# Shaping an antibody against a DUF3764 family protein

Our target is a DUF3764 family protein from an Ignavibacteriota bacterium.

Target sequence: MITIVFSHGVKDFTEWKKVYDANAEHRAKAGVNVTGLYQSVDDPNMVTIIGNVPSVEDFNNFNSDPELISEMQKAGVTGIPEVKILNKVE

Starting antibody Fv: VH: EVQLQQSGPELVKPGASVKISCKTSGYTFTSYIIYWVKQSLGKSLEWIGGNNARTGKTTYKQFFKGKATLTVDKSSSTAYMELRSLTSEDSAVYYCAREMIYLPILFDFWGQGTSVTVSS VL: DIVMTQSQKFMSTSVGDRVSVTCKSSQNIDYNLAWYQQKPGQSPKALIYSASLRPSGVPDHFTGSGSGTDFTLTISNVQSADLAEYFCQQTKSDPRTFGGGTKLEIK

This is the structural model for those sequences.
């Protein structure tokens, strides 16, 4: 089990959130467990998702899924994502 | 700010070797793969291979196996490409570029290029 | 190896026009397609990833579209600064491969 911190911009958080919510089953099937969804205090259109996945391979498979990429296009994702892949220590 | 700064131009004779450096700054070196790309005058971009800066693992396009050797130095955040047995067909501009190991979607930052000229 | 083909080597246009640069892959690459801009004398610059997504700082008059084997970069309201060569790249598998490039000239 590893922790992912995934950050990216969105054109409009409200519209992005609709797409995000609609994909909850897709995330669950991939073994992605979101533990928090955050907006930057300085920019509500900069989002950070913190979650757990079983392995780096599971993350790579989820993040390269054509259906997910299609949904990101519809949702108005901007910029290049930043990702941290972490082992939990405590 | 992210920078990939390559070593300067090389003028070399046929049969020689050259080692190009790609010094990186402004980001976590070990989170990226460093790729190398060849561009001959008036031609397209040709992928040479890549070096995972975390693991040291390399991949090469088949044509460049035996021609190119890719290495990384984690302590200096620098990637290297050595080209051996140079011929006039190796004359080109060579770029380094980076891509996130876990998000293989884009070469988002490129070095300025290193011109290699092989002349008799 | 996945072959990327840009059938137009040169395109000529005027400021304010709309142009489309096409790219075709030899096999299905889903959305794993990047576009790069290379201005004369410069290194390539990232323009589009995942067929249609823009990195930060890329103007919205650049739009990417397509999936599977057929991809398009559209430049709306062409600016003089858009004088460049445009390359597609598949990002699905190694070896990563590029299209032959399309040089956009502005009259």
């Amino acid at each position: 089990m590893i922790t992912i911190v995934f950050s990216h911009g969105v054109k409009d958080f409200t519209e992005w959130k609709k797409v995000y919510d609609a994909n909850a089953e897709h995330r669950a099937k991939a073994g992605v467990n979101v533990t928090g969804l955050y907006q930057s205090v300085d920019d509500p259109n900069m989002v950070t998702i913190i979650g757990n996945v079983p392995s780096v391979e599971d993350f790579n498979n989820f993040n390269s899924d054509p259906e997910l990429i299609s949904e990101m296009q519809k949702a108005g994702v901007t910029g290049i994502p930043e990702v941290k892949i972490l082992n939990k220590v405590e | 700010e992210v920078q990939l700064q390559q070593s300067g131009p090389e003028l070399v004779k046929p049969g020689a070797s050259v080692k190009i450096s790609c010094k990186t700054s402004g980001y976590t070196f070990t989170s990226y793969i460093i790729y190398w790309v060849k561009q001959s005058l008036g031609k397209s971009l040709e992928w040479i291979g890549g070096n995972n800066a975390r693991t040291g693992k390399t991949t090469y396009k088949q044509f460049f196996k035996g021609k190119a050797t890719l290495t990384v130095d984690k302590s200096s955040s620098t990637a290297y490409m050595e080209l051996r047995s140079l011929t006039s067909e190796d004359s080109a501009v060579y770029y380094c570029a980076r891509e996130m190991i876990y998000l293989p979607i884009l070469f988002d930052f490129w070095g300025q290029g290193t011109s290699v000229t092989v002349s008799s | 190896d996945i072959v990327m083909t840009q059938s137009q080597k040169f395109m000529s246009t005027s400021v304010g026009d709309r142009v489309s640069v096409t790219c075709k892959s030899s096999q299905n690459i889903d959305y794993n397609l990047a576009w790069y801009q290379q201005k004369p004398g410069q290194s390539p610059k990232a323009l589009i990833y995942s067929a249609s997504l823009r990195p930060s700082g890329v103007p919205d008059h650049f739009t990417g579209s397509g999936s599977g084997t057929d991809f398009t970069l559209t430049i709306s309201n062409v600016q003089s600064a858009d004088l460049a060569e445009y390359f597609c790249q598949q990002t699905k598998s190694d070896p990563r491969t590029f299209g032959g490039g399309t040089k956009l000239e502005i009259k």

The structures and binding changes we discuss are computed for each variant, not measured.

## 1. L:Tyr31Asp

We begin with L:Tyr31Asp, and the predicted outcome is a large loss of affinity against the starting antibody, which remains our working design. (H: and L: mark the antibody's heavy and light chains, unprefixed residues are the target's, and each chain is numbered sequentially.)

This CDR-L1 tyrosine rests against Pro66, Ile69 and Ser70. The mutant cannot be placed reliably on the target, but a short, charged side chain plausibly suits that largely nonpolar patch poorly.

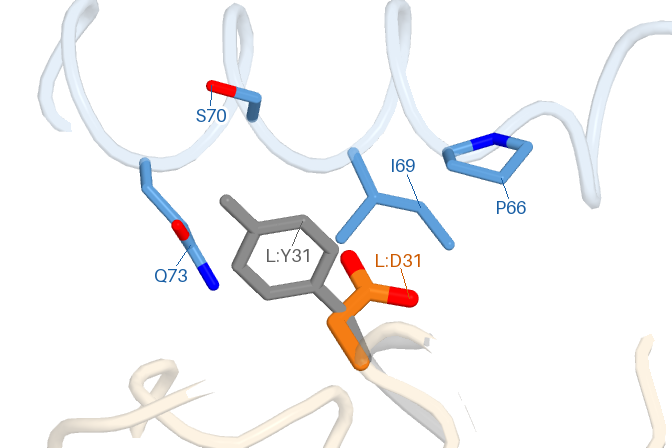
L:Tyr31Asp laid onto the earlier pose, with the old side chain gray, the new one orange, and target residues Pro66, Ile69, Ser70 and Gln73 blue. Each close-up shows one of several predicted models, with close polar atoms joined by dashes; a bond that most other predictions lack is treated as absent in the text.

## 2. H:Met100Ile, L:Tyr31His and L:Arg54Leu

Following H:Met100Ile, L:Tyr31His and L:Arg54Leu, predicted affinity falls far below that of the working design.

Beforehand, H:Met100 in CDR-H3 only grazes Ile80 and Pro81, while L:Arg54 in CDR-L2 hydrogen-bonds to Gly79, backbone to backbone. Histidine may be too polar for the Pro66 patch, but without a dependable structure we cannot separate these replacements.

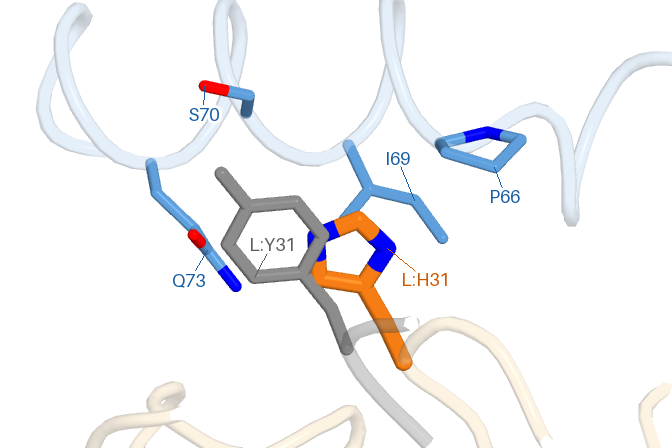
L:Tyr31His beside Pro66, Ile69, Ser70 and Gln73.

## 3. H:Tyr102Leu, L:Tyr31Leu and L:Tyr49Gly

The mutant combining H:Tyr102Leu, L:Tyr31Leu and L:Tyr49Gly is predicted to underperform the working design by a wide margin.

Each replacement removes an aromatic ring. H:Tyr102, in CDR-H3, covers Val56 and Ile85. L:Tyr49, in the framework, lies along Gly79, Ile80 and Pro81 and hydrogen-bonds to the Gly79 backbone. Lost packing is a reasonable guess, although the new arrangement is uncertain.

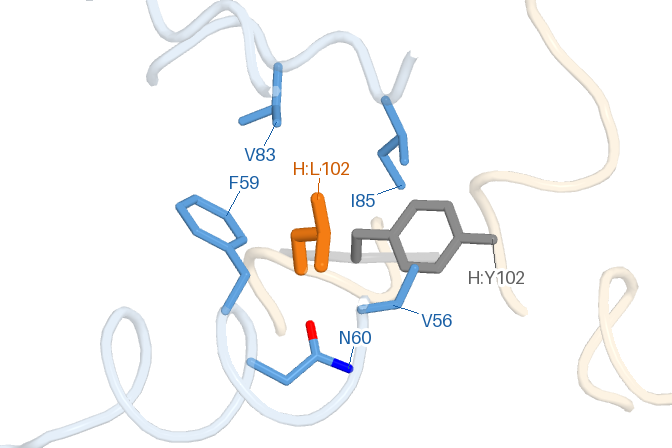
H:Tyr102Leu among Val56, Phe59, Asn60, Val83 and Ile85.

## 4. L:Tyr31Phe, L:Ser50Thr and L:Pro55Phe

With L:Tyr31Phe, L:Ser50Thr and L:Pro55Phe, the antibody's modelled hold on the target is much weaker.

In the working design's CDR-L2, L:Ser50 makes a backbone hydrogen bond to Gln73 and L:Pro55 touches Ile80. Both positions grow, while L:Tyr31 loses its hydroxyl. Crowding is possible, but we have no trustworthy pose to confirm it.

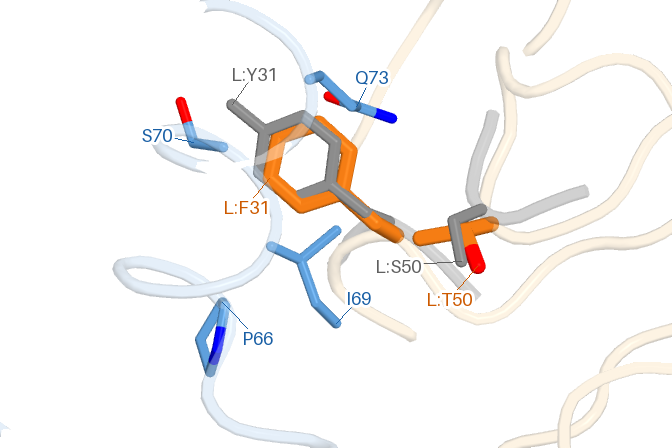
L:Tyr31Phe and L:Ser50Thr near Pro66, Ile69, Ser70 and Gln73.

## 5. H:Ile105Leu and L:Leu53Trp

The expected effect of H:Ile105Leu with L:Leu53Trp is that binding gets much weaker.

H:Ile105 sits at the fringe of Ile80 and Pro81, and L:Leu53, in CDR-L2, leans on Gln73. Tryptophan is the bigger chemical change and may not fit there. That remains a suspicion, since the replacements come together and yield no convincing complex.

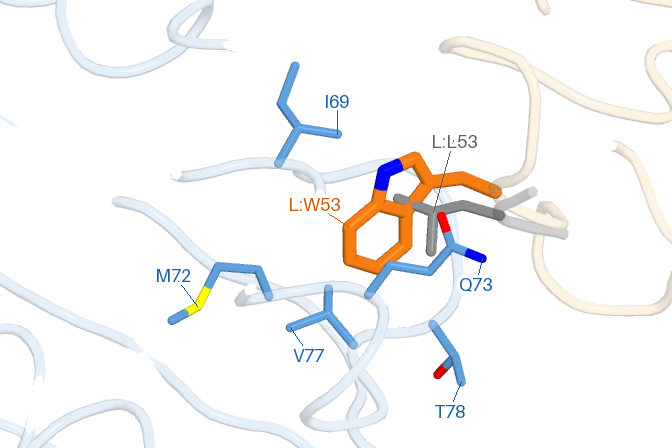
L:Leu53Trp with Ile69, Met72, Gln73, Val77 and Thr78.

## 6. H:Tyr102Asn

Now take H:Tyr102Asn alone. The prediction is a loss of affinity.

Asparagine keeps the contact with Ile85 but no longer reaches Val56, and neighbouring H:Leu103 loses Phe59. H:Met100 picks up Glu82 and Val83, and H:Ile105 picks up Pro81, yet these gains apparently cannot make up for trading a broad ring for a small polar group.

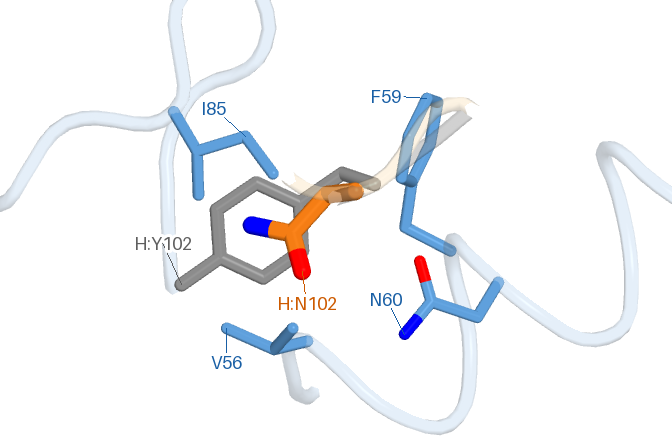
H:Tyr102Asn beside Val56, Phe59, Asn60 and Ile85.

## 7. H:Tyr102Met

After H:Tyr102Met, computed affinity decreases sharply relative to the working design.

Methionine is hydrophobic, so you might expect it to suit Val56 and Ile85, yet no reliable binding arrangement emerges. Together with the asparagine mutant, this suggests that the position needs something more specific, perhaps tyrosine's flat, rigid shape.

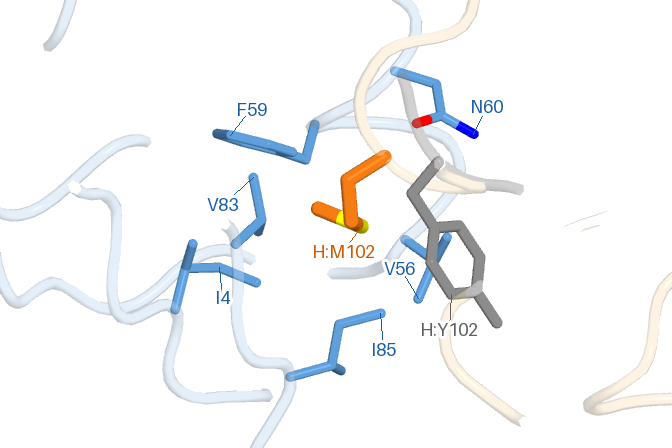
H:Tyr102Met among Ile4, Val56, Phe59, Asn60, Val83 and Ile85.

## 8. L:Leu53Val

In predicted binding, the L:Leu53Val mutant trails far behind the working design.

Valine is shorter than leucine and branches closer to the backbone, so it may fall short of the surface around Gln73. The mutant's placement is too uncertain to show this directly, but here the replacement stands alone.

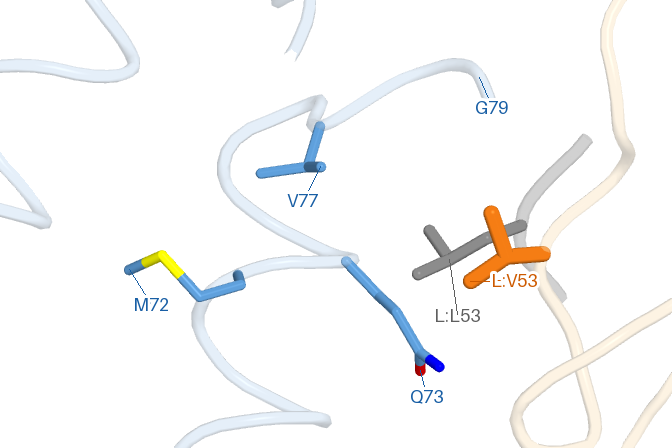
L:Leu53Val near Met72, Gln73, Val77 and Gly79.

## 9. L:Tyr31Phe and L:Ser52Phe

With L:Tyr31Phe and L:Ser52Phe, the antibody's predicted hold is about unchanged, and we keep the working design.

L:Phe31 retains Pro66 and Ile69 but lets go of Ser70. In CDR-L2, L:Phe52 gives up serine's hydrogen bond to Gln73, still leans on that residue and adds Ile69, while L:Leu53 loses Gln73. Gains and losses may cancel. In this pairing, at least, the L:Tyr31 hydroxyl looks dispensable.

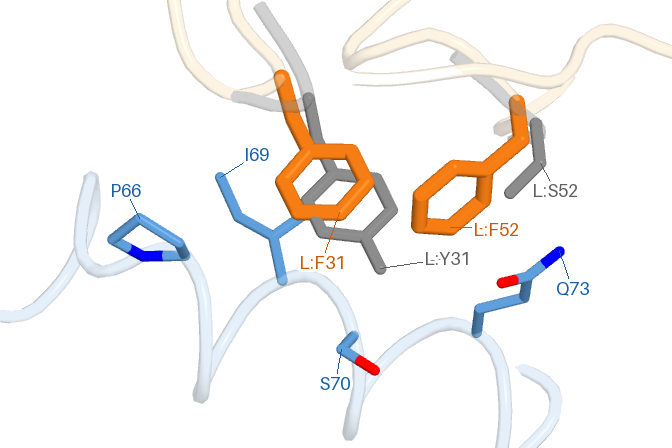
L:Tyr31Phe and L:Ser52Phe beside Pro66, Ile69, Ser70 and Gln73.

## 10. H:Tyr102Phe, L:Ser52Phe and L:Leu53Trp

Together, H:Tyr102Phe, L:Ser52Phe and L:Leu53Trp are expected to make binding far weaker.

The side chain facing Val56 and Ile85 keeps its ring, while adjacent residues facing Gln73 become bulky. We get no credible pose to inspect. L:Leu53Trp again accompanies a large predicted loss, though again it is not isolated.

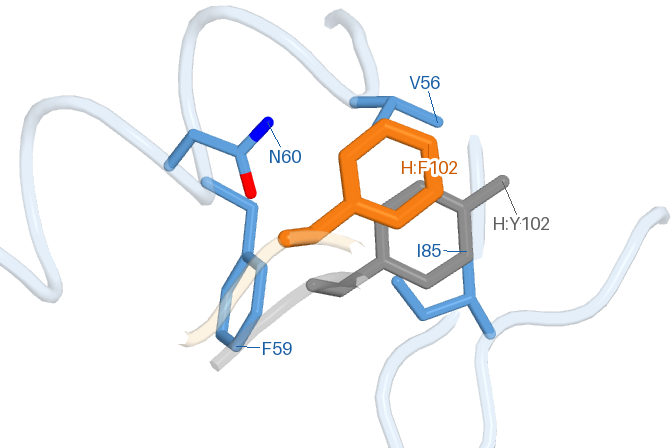
H:Tyr102Phe laid onto the earlier pose, with Val56, Phe59, Asn60 and Ile85.

## 11. H:Leu103Tyr, L:Arg54Ser and L:Pro55Ala

Consider H:Leu103Tyr, L:Arg54Ser and L:Pro55Ala. The predicted outcome is a large gain of affinity, and this mutant becomes the working design.

In CDR-H3, H:Tyr103 keeps leucine's contacts with Phe6, Pro81 and Val83 and exchanges Phe59 for Asn63. A ring with a polar tip seems suited to this hydrophobic patch with a polar edge.

L:Ser54 preserves the backbone hydrogen bond with Gly79 while removing a positive charge near Lys11, which probably relieves repulsion. L:Ala55 touches Ile80, as proline does. Nearby, L:Leu53 gains Met72, and L:Ser56 hydrogen-bonds to the Ile80 backbone. On this evidence, the credit belongs to the combination.

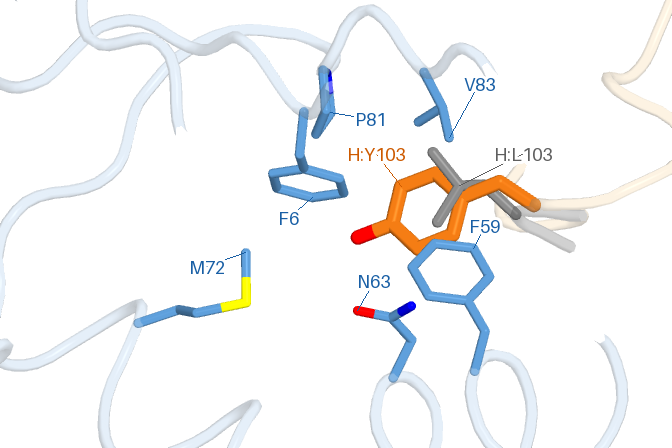
H:Leu103Tyr among Phe6, Phe59, Asn63, Met72, Pro81 and Val83.

## 12. H:Thr55Asn and L:Tyr31Ile

Following H:Thr55Asn and L:Tyr31Ile, predicted affinity decreases against our new working design, so we leave this mutant behind.

The CDR-H2 position makes no consistent contact before or after. The antibody shifts, however, and L:Ile31 meets Gln73 and Lys74 instead of Pro66 and Ile69. The heavy chain gains contacts with Val56, Phe59 and Asn60, but H:Tyr103 loses Phe6, Asn63 and Val83, which may account for the decline.

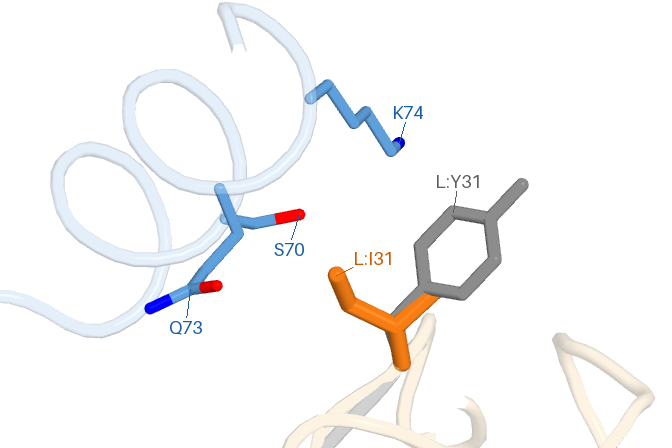
L:Tyr31Ile near Ser70, Gln73 and Lys74, with the old binder laid onto the new pose.

## 13. L:Tyr31Ile and L:Ser52Ala

The mutant pairing L:Tyr31Ile with L:Ser52Ala outperforms the working design in predicted binding, and we carry both forward.

This time L:Ile31 stays on Pro66 and Ile69 and adds Ser64. L:Ala52 has no hydroxyl but hydrogen-bonds to Gln73 through its backbone. L:Asp30 loses Pro66, while CDR-H3 seems to settle in: H:Tyr102 gains a backbone hydrogen bond to Asn60, H:Tyr103 reaches Phe59, and H:Ile105 meets Pro81.

Notice that the same isoleucine gives opposite outcomes with different partners, so we must judge it in context.

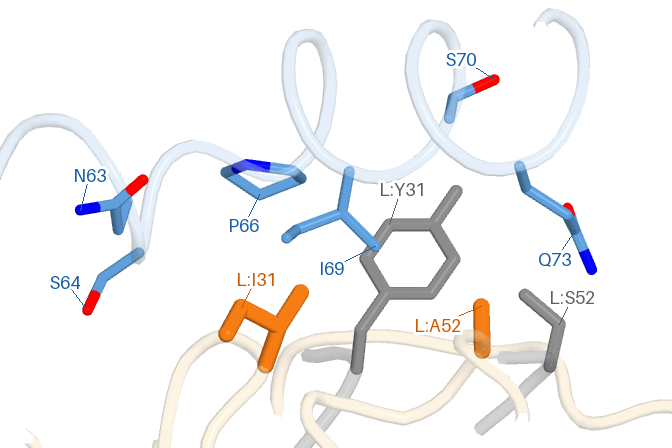
L:Tyr31Ile and L:Ser52Ala with Asn63, Ser64, Pro66, Ile69, Ser70 and Gln73.

## 14. L:Asp30Ile

In the L:Asp30Ile mutant, the modelled hold on the target is stronger, and the replacement joins the working design.

This CDR-L1 aspartate merely brushes Ser64, whereas isoleucine sits against Pro66. Proline's ring offers a nonpolar surface, so the likely benefit is hydrophobic contact in place of a poorly used charge.

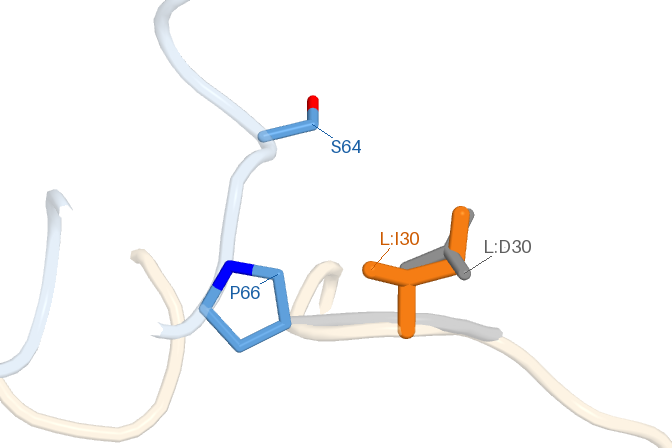
L:Asp30Ile beside Ser64 and Pro66.

## 15. H:Tyr103Val, H:Pro104Tyr and L:Tyr49Phe

The predicted effect of H:Tyr103Val, H:Pro104Tyr and L:Tyr49Phe is much weaker binding.

H:Val103 keeps only Val83, abandoning Phe6, Phe59, Asn63 and Pro81. H:Pro104 skims Asn60, and its replacement finds no lasting contact. L:Phe49 preserves the ring's packing but cannot hydrogen-bond to Gly79. Any of these could contribute, and a new contact between H:Met100 and Val83 does not compensate.

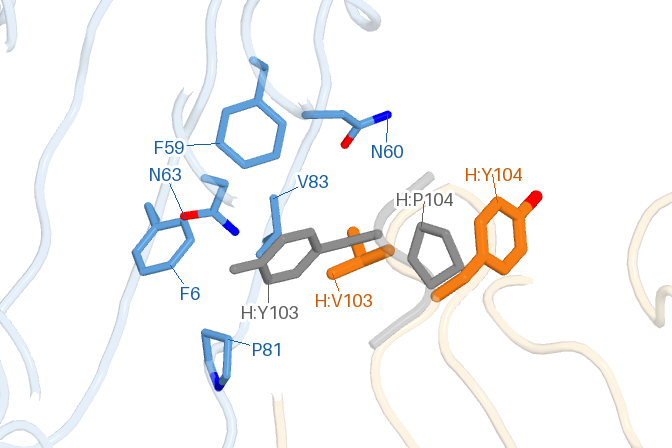
H:Tyr103Val and H:Pro104Tyr among Phe6, Phe59, Asn60, Asn63, Pro81 and Val83.

## 16. H:Tyr103Leu

H:Tyr103Leu restores the starting residue. The prediction is a loss of affinity, so tyrosine stays.

Leucine holds Phe59, Pro81 and Val83 but misses Phe6 and Asn63. The H:Tyr102 hydrogen bond to Asn60 also disappears, as does a contact between L:Ser67 and Pro66. This reversal isolates the position: tyrosine contributes in its own right, probably through its longer reach.

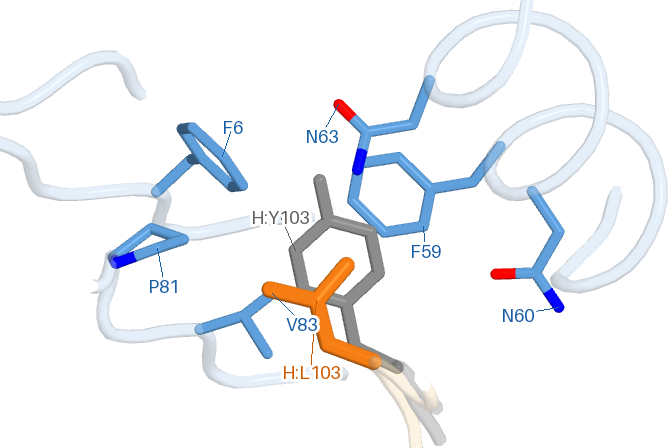
H:Tyr103Leu with Phe6, Phe59, Asn60, Asn63, Pro81 and Val83.

## 17. H:Asp108Asn, L:Leu53Val and L:Ser54Tyr

After H:Asp108Asn, L:Leu53Val and L:Ser54Tyr, computed affinity drops steeply from that of the working design.

H:Asn108, in CDR-H3, still touches Ile80, and L:Tyr54 keeps the backbone bond with Gly79. But where L:Leu53 nestles against Ile69, Met72 and Gln73, valine makes only glancing contact. We also lose the hydrogen bonds from L:Ala52 to Gln73 and L:Ser56 to Ile80, and a salt bridge between L:Asp60 and Lys11. The combination appears to loosen the whole CDR-L2 region.

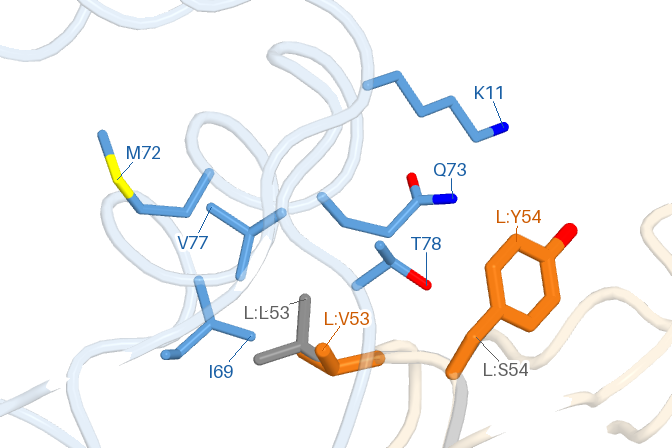
L:Leu53Val and L:Ser54Tyr near Lys11, Ile69, Met72, Gln73, Val77 and Thr78.

## 18. H:Tyr103Trp and L:Leu53Val

With H:Tyr103Trp and L:Leu53Val, predicted binding roughly parallels that of the working design, which we retain.

The antibody adopts a different pose. H:Trp103 keeps Phe6, Asn63 and Pro81, leaves Phe59 and Val83, reaches Ile69 and Met72, and hydrogen-bonds to Gln73. L:Val53 scarcely meets Gln73. Tryptophan thus covers the surface that leucine vacates, which may explain why valine is tolerated here.

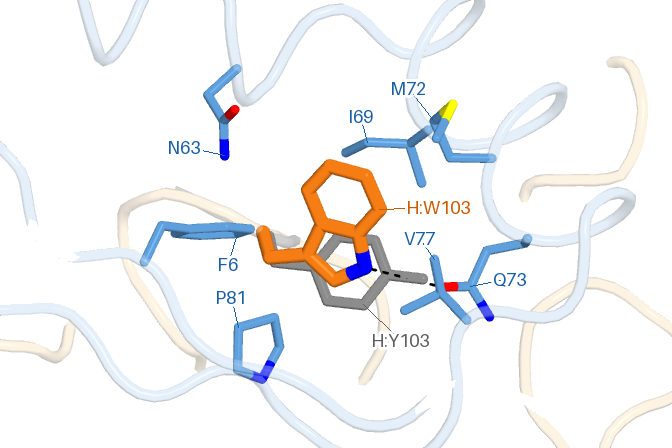
H:Tyr103Trp among Phe6, Asn63, Ile69, Met72, Gln73 and Pro81, with the old binder laid onto the new pose.

## What this target wants

The best design overall is mutant 14, which has a confidently modelled interface and is predicted to bind far better than the start. It carries H:Leu103Tyr, L:Asp30Ile, L:Tyr31Ile, L:Ser52Ala, L:Arg54Ser and L:Pro55Ala.

Final sequence: VH: EVQLQQSGPELVKPGASVKISCKTSGYTFTSYIIYWVKQSLGKSLEWIGGNNARTGKTTYKQFFKGKATLTVDKSSSTAYMELRSLTSEDSAVYYCAREMIYYPILFDFWGQGTSVTVSS VL: DIVMTQSQKFMSTSVGDRVSVTCKSSQNIIINLAWYQQKPGQSPKALIYSAALSASGVPDHFTGSGSGTDFTLTISNVQSADLAEYFCQQTKSDPRTFGGGTKLEIK

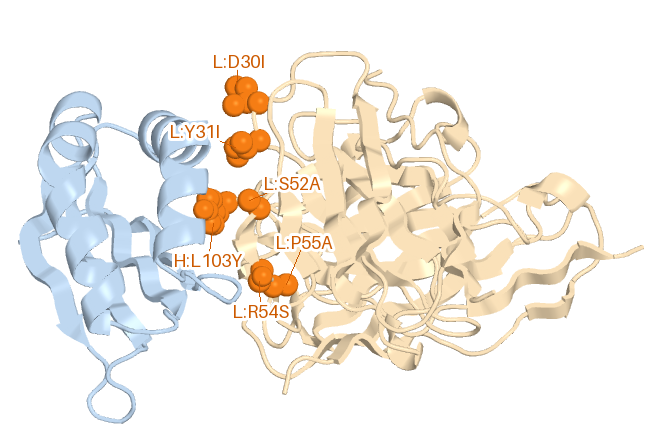
The final complex, with the target pale blue, the binder pale orange and side chains that differ from the start as orange spheres.

So what should we take away? In CDR-H3, the predictions favor aromatic side chains: H:Tyr102 over Val56 and Ile85, and H:Tyr103 spanning Phe6, Phe59, Asn63, Pro81 and Val83. In CDR-L1, they favor nonpolar residues around Pro66, supplied here by L:Ile30 and L:Ile31.

Around CDR-L2, they favor L:Leu53 against Ile69, Met72 and Gln73, flanked by small residues that hydrogen-bond through their backbones. The best design also keeps L:Tyr49 and L:Ser56 bonded to the backbone of Gly79 and Ile80, and meets Lys11 with the negative charge of L:Asp60.

The predictions argue against aspartate facing the Pro66 patch, against giving up either the H:Tyr102 or the H:Tyr103 ring, and against shortening L:Leu53 unless another residue covers its surface. More tentatively, since these changes occur only in combinations, they disfavor tryptophan in place of L:Leu53 and a positive charge beside Lys11.